# Recognition of a bee FABP-like protein by a nanobody

The target was a protein from bees (Anthophila) resembling the fatty acid-binding proteins, and the binder was a nanobody of 114 residues.

Target sequence: MVQFEGKFQFVSQNNFEEFAKVLGDQNLVNTVLQPRPSFELSKNGDEWTFTSSSGDNTYTKTFKMNVPFEETLPSLPDRKFQTVTSIEGNTFKTETQVNDSLKVTRLYEFSDNELLVHISTNKSDVKATRVYKRV

Starting nanobody: DVQLQESGGGLVQAGGSLRLSCAASGSISSFNSMGWWRQAPGKEREFVARIISGDYPSLADSVKGRFTISIDSAENTLALQMNRLKPEDTAVYYCFALKNRYYWGQGTQVTVSS

Here is the predicted structure of the unmutated complex.
């Protein structure tokens, strides 16, 4: 099986400007267009920790597979989103309820040297992808 | 449901080439990615190569420079060109497509004799 834990550095992204048009929320659009430059994913028991850094700022969140939690975004600390993550093969699937009608899905495609994050919504067939390399 | 069918496997001597194909039921443009994993006897399945719609290929270090992955949109197929094959490349090669989940083909045997 592929290793899920590791440190990841942003490489590129594709189609995020088209994807952002679907969101309809200007603050969320601004957040989505700015990728995190790096992050670390680690596990202790059944608890996963996501840690991202931008300059001197560090953001940490903790979750368990298949357990809903309130996710925050560093640039939108006052907004909370119901989020759940599951494992399917070599993929994390994260579903976030943005509002009553809008759900965002992030598919984390793990391989030996890369992590691809495919992002989609229930409102459109538009997809976007962020590419990270394992460091 | 996505159905995938591999073809092009076989026996080849070291240094030789093979081209694998994977036919998909449904438009390849609807997938987040397609690619290949392989499994040698007694080993875990390992990543070989992937390509996302929009022409971003990625290959495992062990095959870089020797393998090329591509999509033929007109034929709705994925291809893996394997050059300078080594005995260590001997495995069953599985095509995958990632849409809302992984879909897998049944695999095609590649055997590289020394």
């Amino acid at each position: 099986m592929v290793q899920f834990e590791g440190k990841f550095q942003f490489v590129s992204q594709n189609n995020f400007e088209e994807f952002a048009k679907v969101l309809g929320d200007q603050n969320l659009v601004n957040t989505v267009l700015q990728p995190r430059p790096s992050f670390e994913l680690s596990k202790n028991g059944d608890e996963w920790t996501f840690t991202s850094s931008s300059g001197d700022n560090t953001y940490t969140k903790t979750f368990k597979m298949n357990v809903p939690f309130e996710e925050t975004l560093p640039s939108l600390p006052d907004r909370k989103f119901q989020t759940v993550t599951s494992i399917e093969g070599n993929t994390f699937k994260t579903e976030t309820q943005v509002n009553d009608s809008l759900k965002v899905t992030r598919l984390y495609e793990f391989s030996d040297n890369e992590l691809l994050v495919h992002i989609s919504t229930n409102k459109s067939d538009v997809k976007a992808t962020r590419v990270y390399k394992r460091v | 449901d996505v159905q995938l069918q591999e073809s092009g496997g076989g026996l080849v001597q070291a240094g030789g080439s093979l081209r694998l194909s994977c036919a998909a039921s449904g438009s390849i443009s609807s997938f987040n990615s397609m690619g290949w994993w392989r499994q040698a006897p007694g080993k875990e399945r390992e990543f070989v190569a992937r390509i996302i719609s929009g022409d971003y290929p990625s290959l495992a270090d062990s095959v870089k420079g020797r393998f090329t992955i591509s999509i033929d949109s007109a034929e709705n197929t994925l291809a893996l060109q394997m050059n300078r094959l080594k005995p260590e490349d001997t495995a069953v090669y599985y095509c995958f497509a990632l849409k809302n989940r992984y879909y897998w083909g049944q695999g095609t045997q590649v055997t590289v004799s020394s």

Residues are numbered sequentially along each chain, not by an antibody scheme. The site lay across several target strands and their adjoining loops, where acidic Glu88, Glu109 and Glu114 mixed with Leu107, Leu116, His118 and Val131. Nothing was measured in a laboratory: every structure was predicted, and every effect was judged from the computed interface.

Each candidate carried one change to the baseline, the best design up to that point.

## 1. Serine 58 to lysine

The binder's Ser58, in CDR2, formed a hydrogen bond with the target's Glu114. According to the structural model, lysine here decreased binding, and the baseline stood. The candidate had no reliable pose. Although lysine complements glutamate in charge, its long chain may have been unable to replace a short-range hydrogen bond.

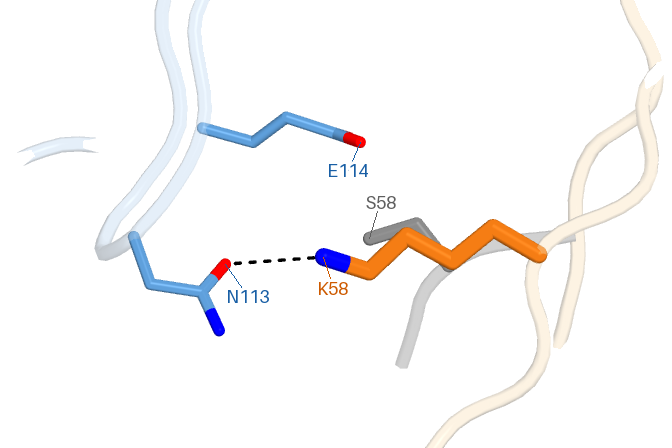
Serine 58 to lysine near Asn113 and Glu114, with the old side chain in gray, the new one in orange and target residues in blue. Each close-up shows one of several predicted models, with close polar atoms joined by dashes; the text goes by what most predictions agree on, which may be fewer bonds.

## 2. Tyrosine 56 to aspartate

Tyr56, also in CDR2, hydrogen-bonded to the target's Glu114 and rested against Val131. With aspartate, the modelled interface was plausibly far less stable, and the change was dropped. No dependable binding arrangement emerged. The likely cost was twofold: the ring's packing surface was removed, and a negative charge was placed near Glu114.

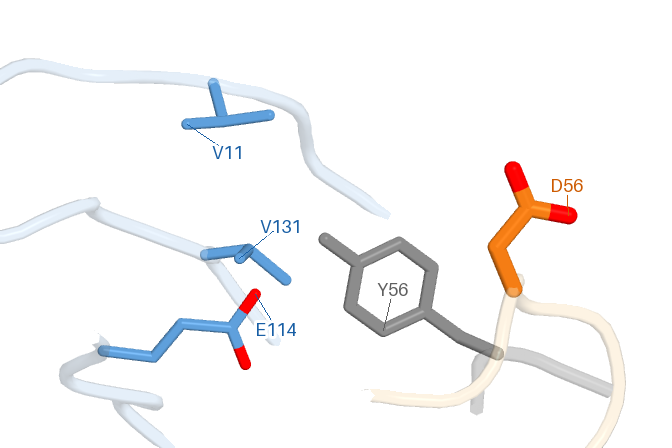
Tyrosine 56 to aspartate, with the target's Val11, Glu114 and Val131.

## 3. Serine 33 to valine

In CDR1, Ser33 made a hydrogen bond to the target's Glu109. The prediction for valine, in short, was much worse binding, so serine stayed. The model could not place this candidate with confidence. Valine has no hydroxyl, and its branched, nonpolar side chain probably left the carboxylate crowded and short of a partner.

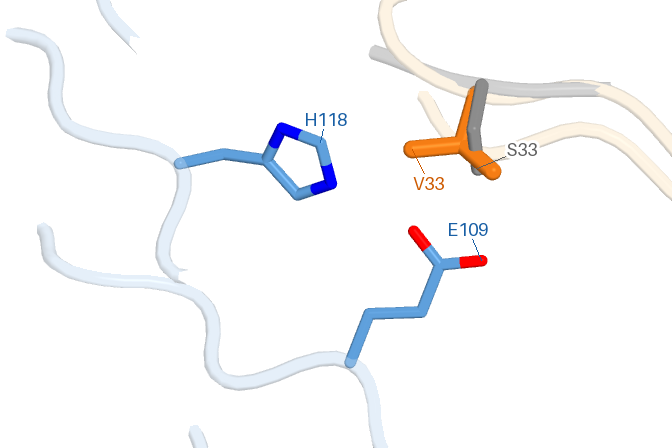
Serine 33 to valine, laid onto the earlier design's pose, with the target's Glu109 and His118.

## 4. Proline 57 to threonine

Pro57 lay between two CDR2 residues that bound the target's Glu114, but made no lasting contact itself. Threonine was predicted to render the binder far more potent at binding, and this candidate became the baseline.

Thr57 likewise stayed clear of the target, although the binder's Leu98 gained a contact with the target's Thr91. The contacts did not explain so large an effect. Removing proline's backbone constraint may have let the neighboring Tyr56 and Ser58 settle more favorably.

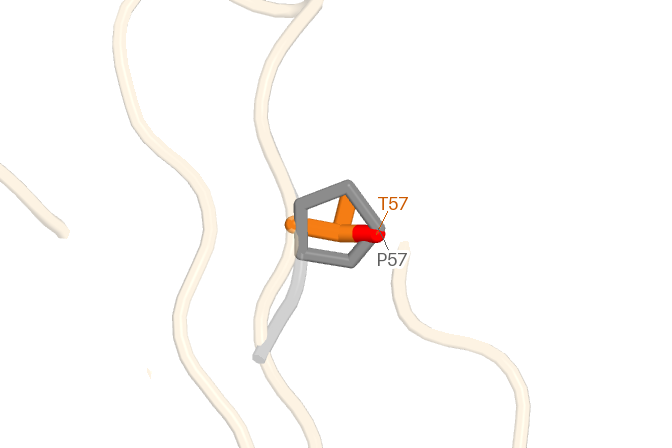
Proline 57 to threonine, with no target residue close enough to be drawn.

## 5. Isoleucine 52 to valine

Ile52 of CDR2 packed against the target's Leu116 and Thr129. In simulations of the complex, the valine variant was predicted to bind more favorably than the baseline, and it took over that role. Val52 touched His118 and Thr129, while the binder's Tyr56 added packing against Glu114. A side chain shorter by one carbon perhaps allowed the loop to sit more snugly while remaining hydrophobic.

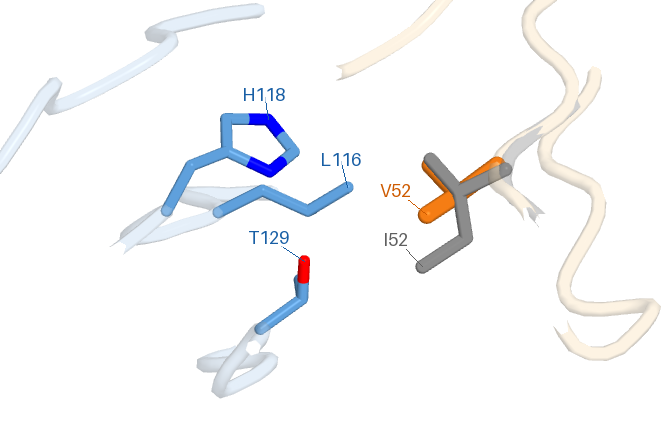
Isoleucine 52 to valine, with the target's Leu116, His118 and Thr129.

## 6. Tyrosine 102 to lysine

Tyr102, in CDR3, lay against the target's Asn90 and Thr91. According to the structural model, lysine left binding essentially unaffected, and it was not adopted. Lys102 only grazed Glu88, Thr91 and Glu109, and the binder's Val52 and Leu98 lost contact with Thr129 and Thr91, respectively. The ring thus appeared dispensable, while a positive charge found no firm partner among the nearby acids.

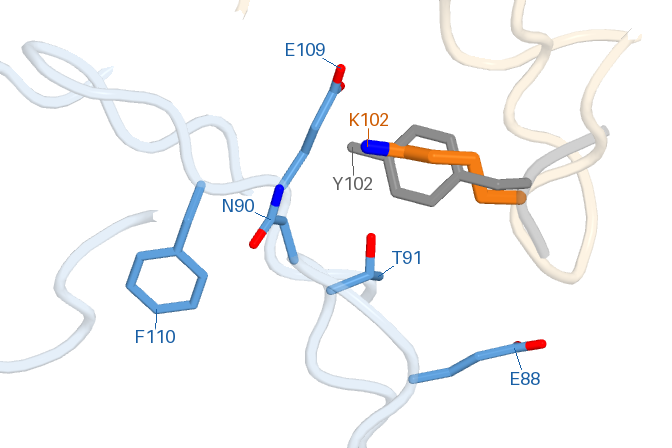
Tyrosine 102 to lysine, with the target's Glu88, Asn90, Thr91, Glu109 and Phe110.

## 7. Phenylalanine 96 to tyrosine

Phe96, at the base of CDR3, made only glancing contact with the target's Glu109. With tyrosine, the predicted interface was about as stable as before, and the baseline was kept. The added hydroxyl did form a hydrogen bond to Glu109. That carboxylate was already engaged by the binder's Ser33 and Arg50, so another partner may have offered little.

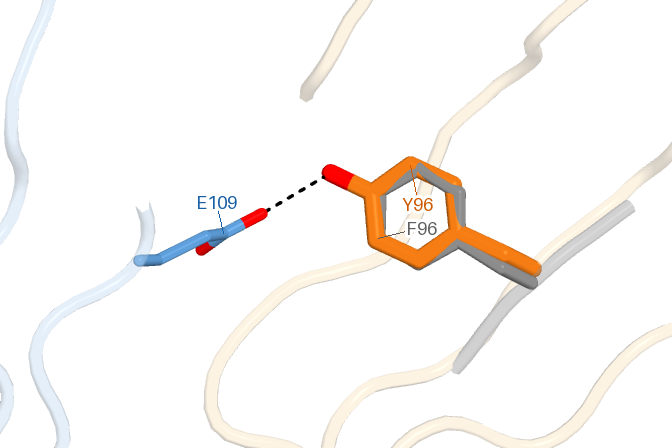
Phenylalanine 96 to tyrosine, with the target's Glu109.

## 8. Serine 33 to histidine

Ser33 still supplied its hydrogen bond to the target's Glu109. The short verdict on histidine was a large predicted loss of binding, and the change was discarded. The candidate's position on the target was uncertain. Histidine can donate a hydrogen bond, so polarity alone seemed insufficient here, and the ring was probably too bulky.

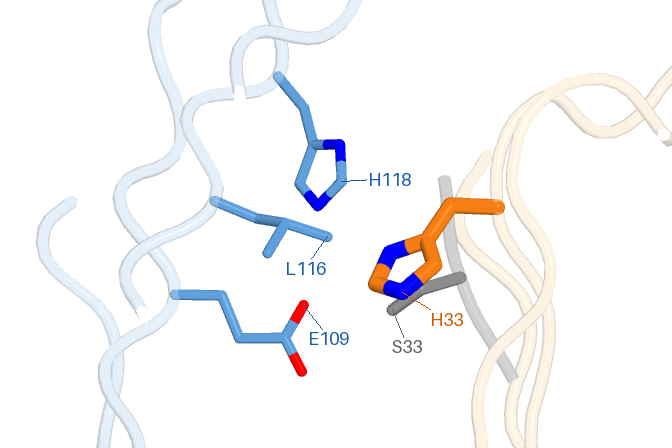
Serine 33 to histidine, with the target's Glu109, Leu116 and His118.

## 9. Asparagine 32 to arginine

Asn32 of CDR1 rested against the target's His118 and Lys127. Arginine was expected to make the binder less potent at binding, so asparagine remained. Arg32 packed against Leu107 and His118 and hydrogen-bonded to Ser120, but the Lys127 contact disappeared, as did the one between the binder's Val52 and Thr129. The new bond may not have repaid the cost of fitting a long, positive side chain near Lys127.

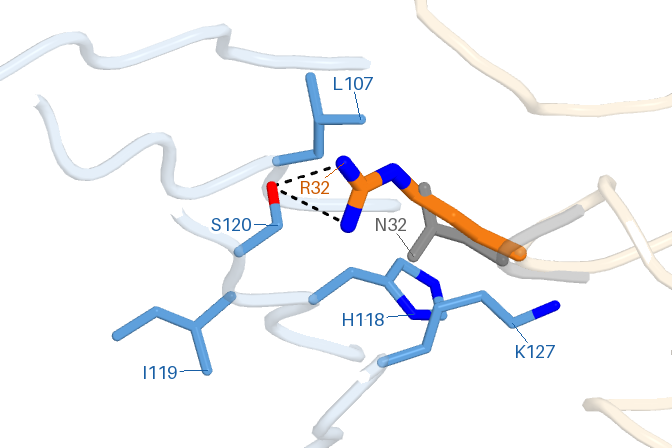
Asparagine 32 to arginine, with the target's Leu107, His118, Ser120 and Lys127.

## 10. Tyrosine 56 to leucine

In this baseline, Tyr56 hydrogen-bonded to the target's Glu114 and packed against Glu114, Leu116 and Val131. The leucine variant was computed to bind less favorably and was set aside.

Leu56 merely brushed Thr129 and Val131. Elsewhere, the binder's Val52 lost Thr129, and the backbone of its Asn100 lost a hydrogen bond to Lys93. Together with the aspartate result, this suggested that the position needed tyrosine's combination of a broad ring and a far-reaching hydroxyl.

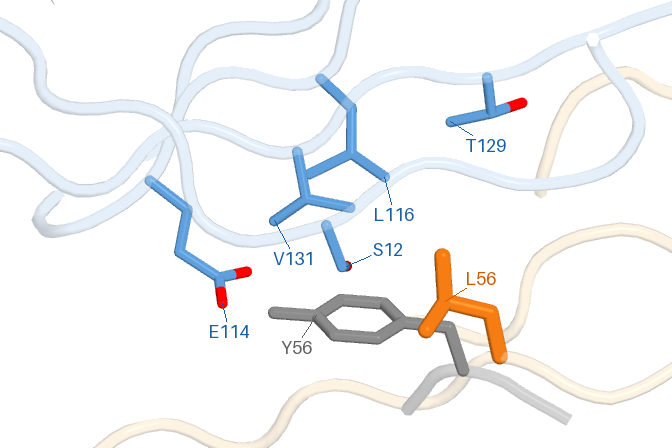
Tyrosine 56 to leucine, with the target's Glu114, Leu116, Thr129 and Val131.

## 11. Phenylalanine 96 to tryptophan

Phe96 remained in marginal contact with the target's Glu109. According to the structural model, tryptophan decreased binding, and it was not retained.

Trp96 engaged Glu109 no more closely. In the binder's framework, Trp37 lost its packing against the target's Val2 and Asn90, and Glu44 lost its hydrogen bond to the backbone of Met1. Since tyrosine had been tolerated, the larger double ring may have disturbed how this face met the target.

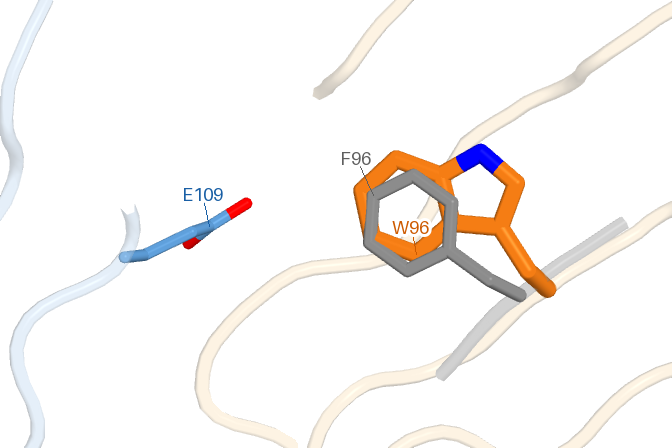
Phenylalanine 96 to tryptophan, with the target's Glu109.

## 12. Tyrosine 102 to glutamate

Tyr102 still packed against the target's Asn90 and Thr91. With glutamate, the modelled interface was plausibly more stable, and this candidate became the baseline.

Glu102 packed against Glu88, Gly89 and Thr91. It hydrogen-bonded to the backbone of Asn90 and Thr91 and to the Thr91 side chain, while its own backbone bonded to Glu88. The binder's Arg101 gained packing against Glu88, and Trp37 exchanged Asn90 for Ser111. Contacts from the binder's Val52 to Thr129 and Asp61 to Asn113 were lost.

A carboxylate can accept hydrogen bonds from backbone amides and hydroxyls, which lysine's amine cannot. That local fit probably outweighed the site's acidity.

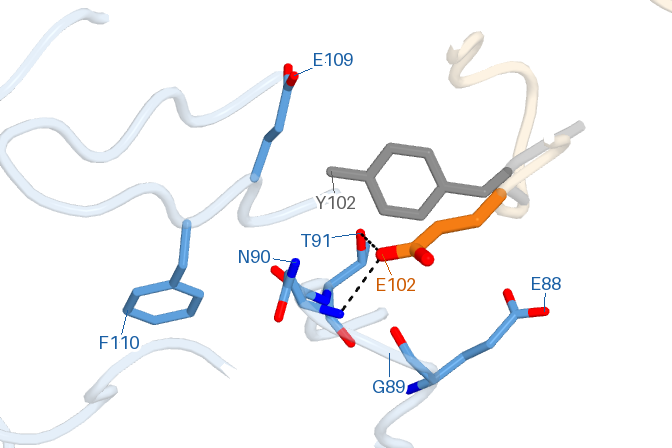
Tyrosine 102 to glutamate, with the target's Glu88, Gly89, Asn90 and Thr91.

## 13. Arginine 101 to tyrosine

Arg101 of CDR3 packed against the target's Glu88 and formed a salt bridge with it. For tyrosine, the forecast in brief was no real change in binding, and arginine was kept. Tyr101 preserved the packing without the salt bridge. The charge pair therefore seemed to contribute little, as is common where water competes for both partners.

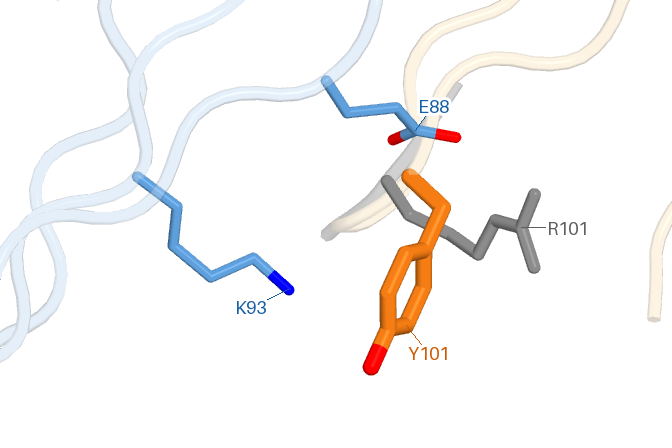
Arginine 101 to tyrosine, with the target's Glu88 and Lys93.

## 14. Serine 29 to glutamine

Ser29, in CDR1, scarcely reached the target's Lys127. Glutamine was predicted to leave the binder about equally potent at binding, and the baseline held. Gln29 hydrogen-bonded to Lys127 through its own backbone, and the binder's Val52 regained Thr129. Neither contact appeared to matter much, and the second had come and gone without tracking the outcomes.

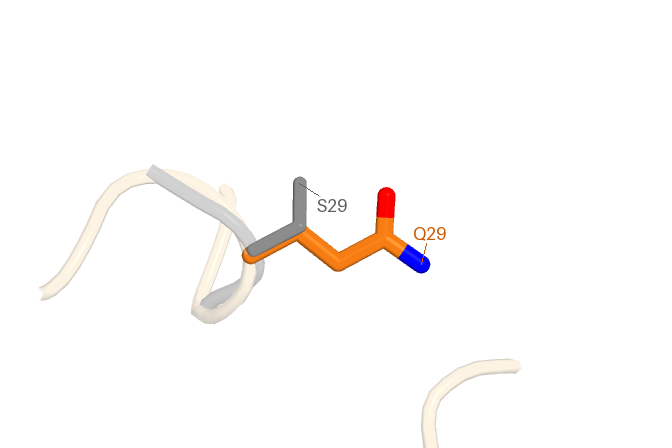
Serine 29 to glutamine, with no target residue near enough to be shown.

## 15. Serine 33 to arginine

Ser33 had kept its hydrogen bond to the target's Glu109 in this baseline too. In simulations, the arginine variant was predicted to bind far less favorably, and it was rejected. No trustworthy pose was found, despite the opportunity for a salt bridge. Valine, histidine and arginine differ in chemistry but are all larger than serine, which pointed to limited space as the shared problem.

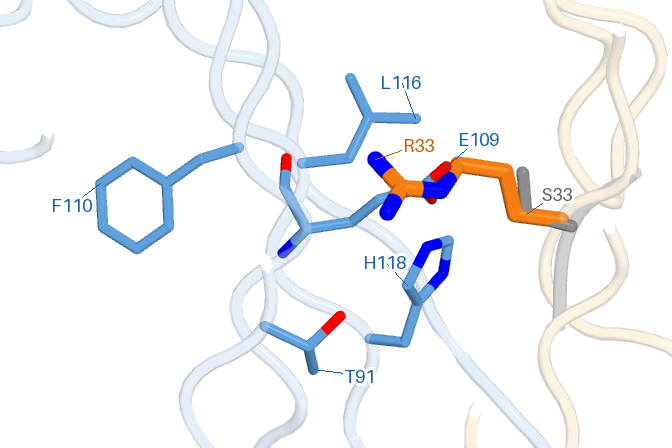
Serine 33 to arginine, laid onto the earlier design's pose, with the target's Thr91, Glu109, Phe110, Leu116 and His118.

## The resulting design

The best design was candidate 12, which combined proline 57 to threonine, isoleucine 52 to valine and tyrosine 102 to glutamate. It was predicted to bind far better than the starting nanobody, with a confidently modelled interface.

Final nanobody: DVQLQESGGGLVQAGGSLRLSCAASGSISSFNSMGWWRQAPGKEREFVARIVSGDYTSLADSVKGRFTISIDSAENTLALQMNRLKPEDTAVYYCFALKNREYWGQGTQVTVSS

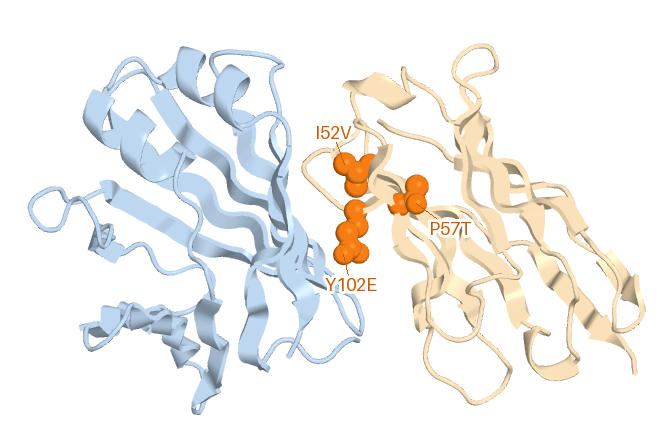
The whole final complex, with the target in pale blue, the binder in pale orange and side chains that differ from the start as orange spheres.

## What the predictions favored

The modelled interface centered on the target's Glu109 and Glu114. The predictions favored small hydroxyl side chains at binder positions 33 and 58 to meet them, and tyrosine at 56 to bond with Glu114 while covering Leu116 and Val131. The binder's Arg50 bridged both acids, and its Trp37, Phe47 and Leu98 supplied packing, although none of these four was varied.

Around this core, the binder fared best with threonine in place of proline at 57, a compact valine at 52, and glutamate at 102 to accept hydrogen bonds from the target's Asn90 and Thr91. Positions 29 and 101 tolerated the alternatives tried, and 96 accepted either phenylalanine or tyrosine.

The predictions argued against enlarging Ser33, replacing Tyr56 with aspartate or leucine, and putting tryptophan at 96. Above all, they discouraged adding positive charge merely because the site was acidic: lysine or arginine at 32, 33, 58 or 102 never improved predicted binding.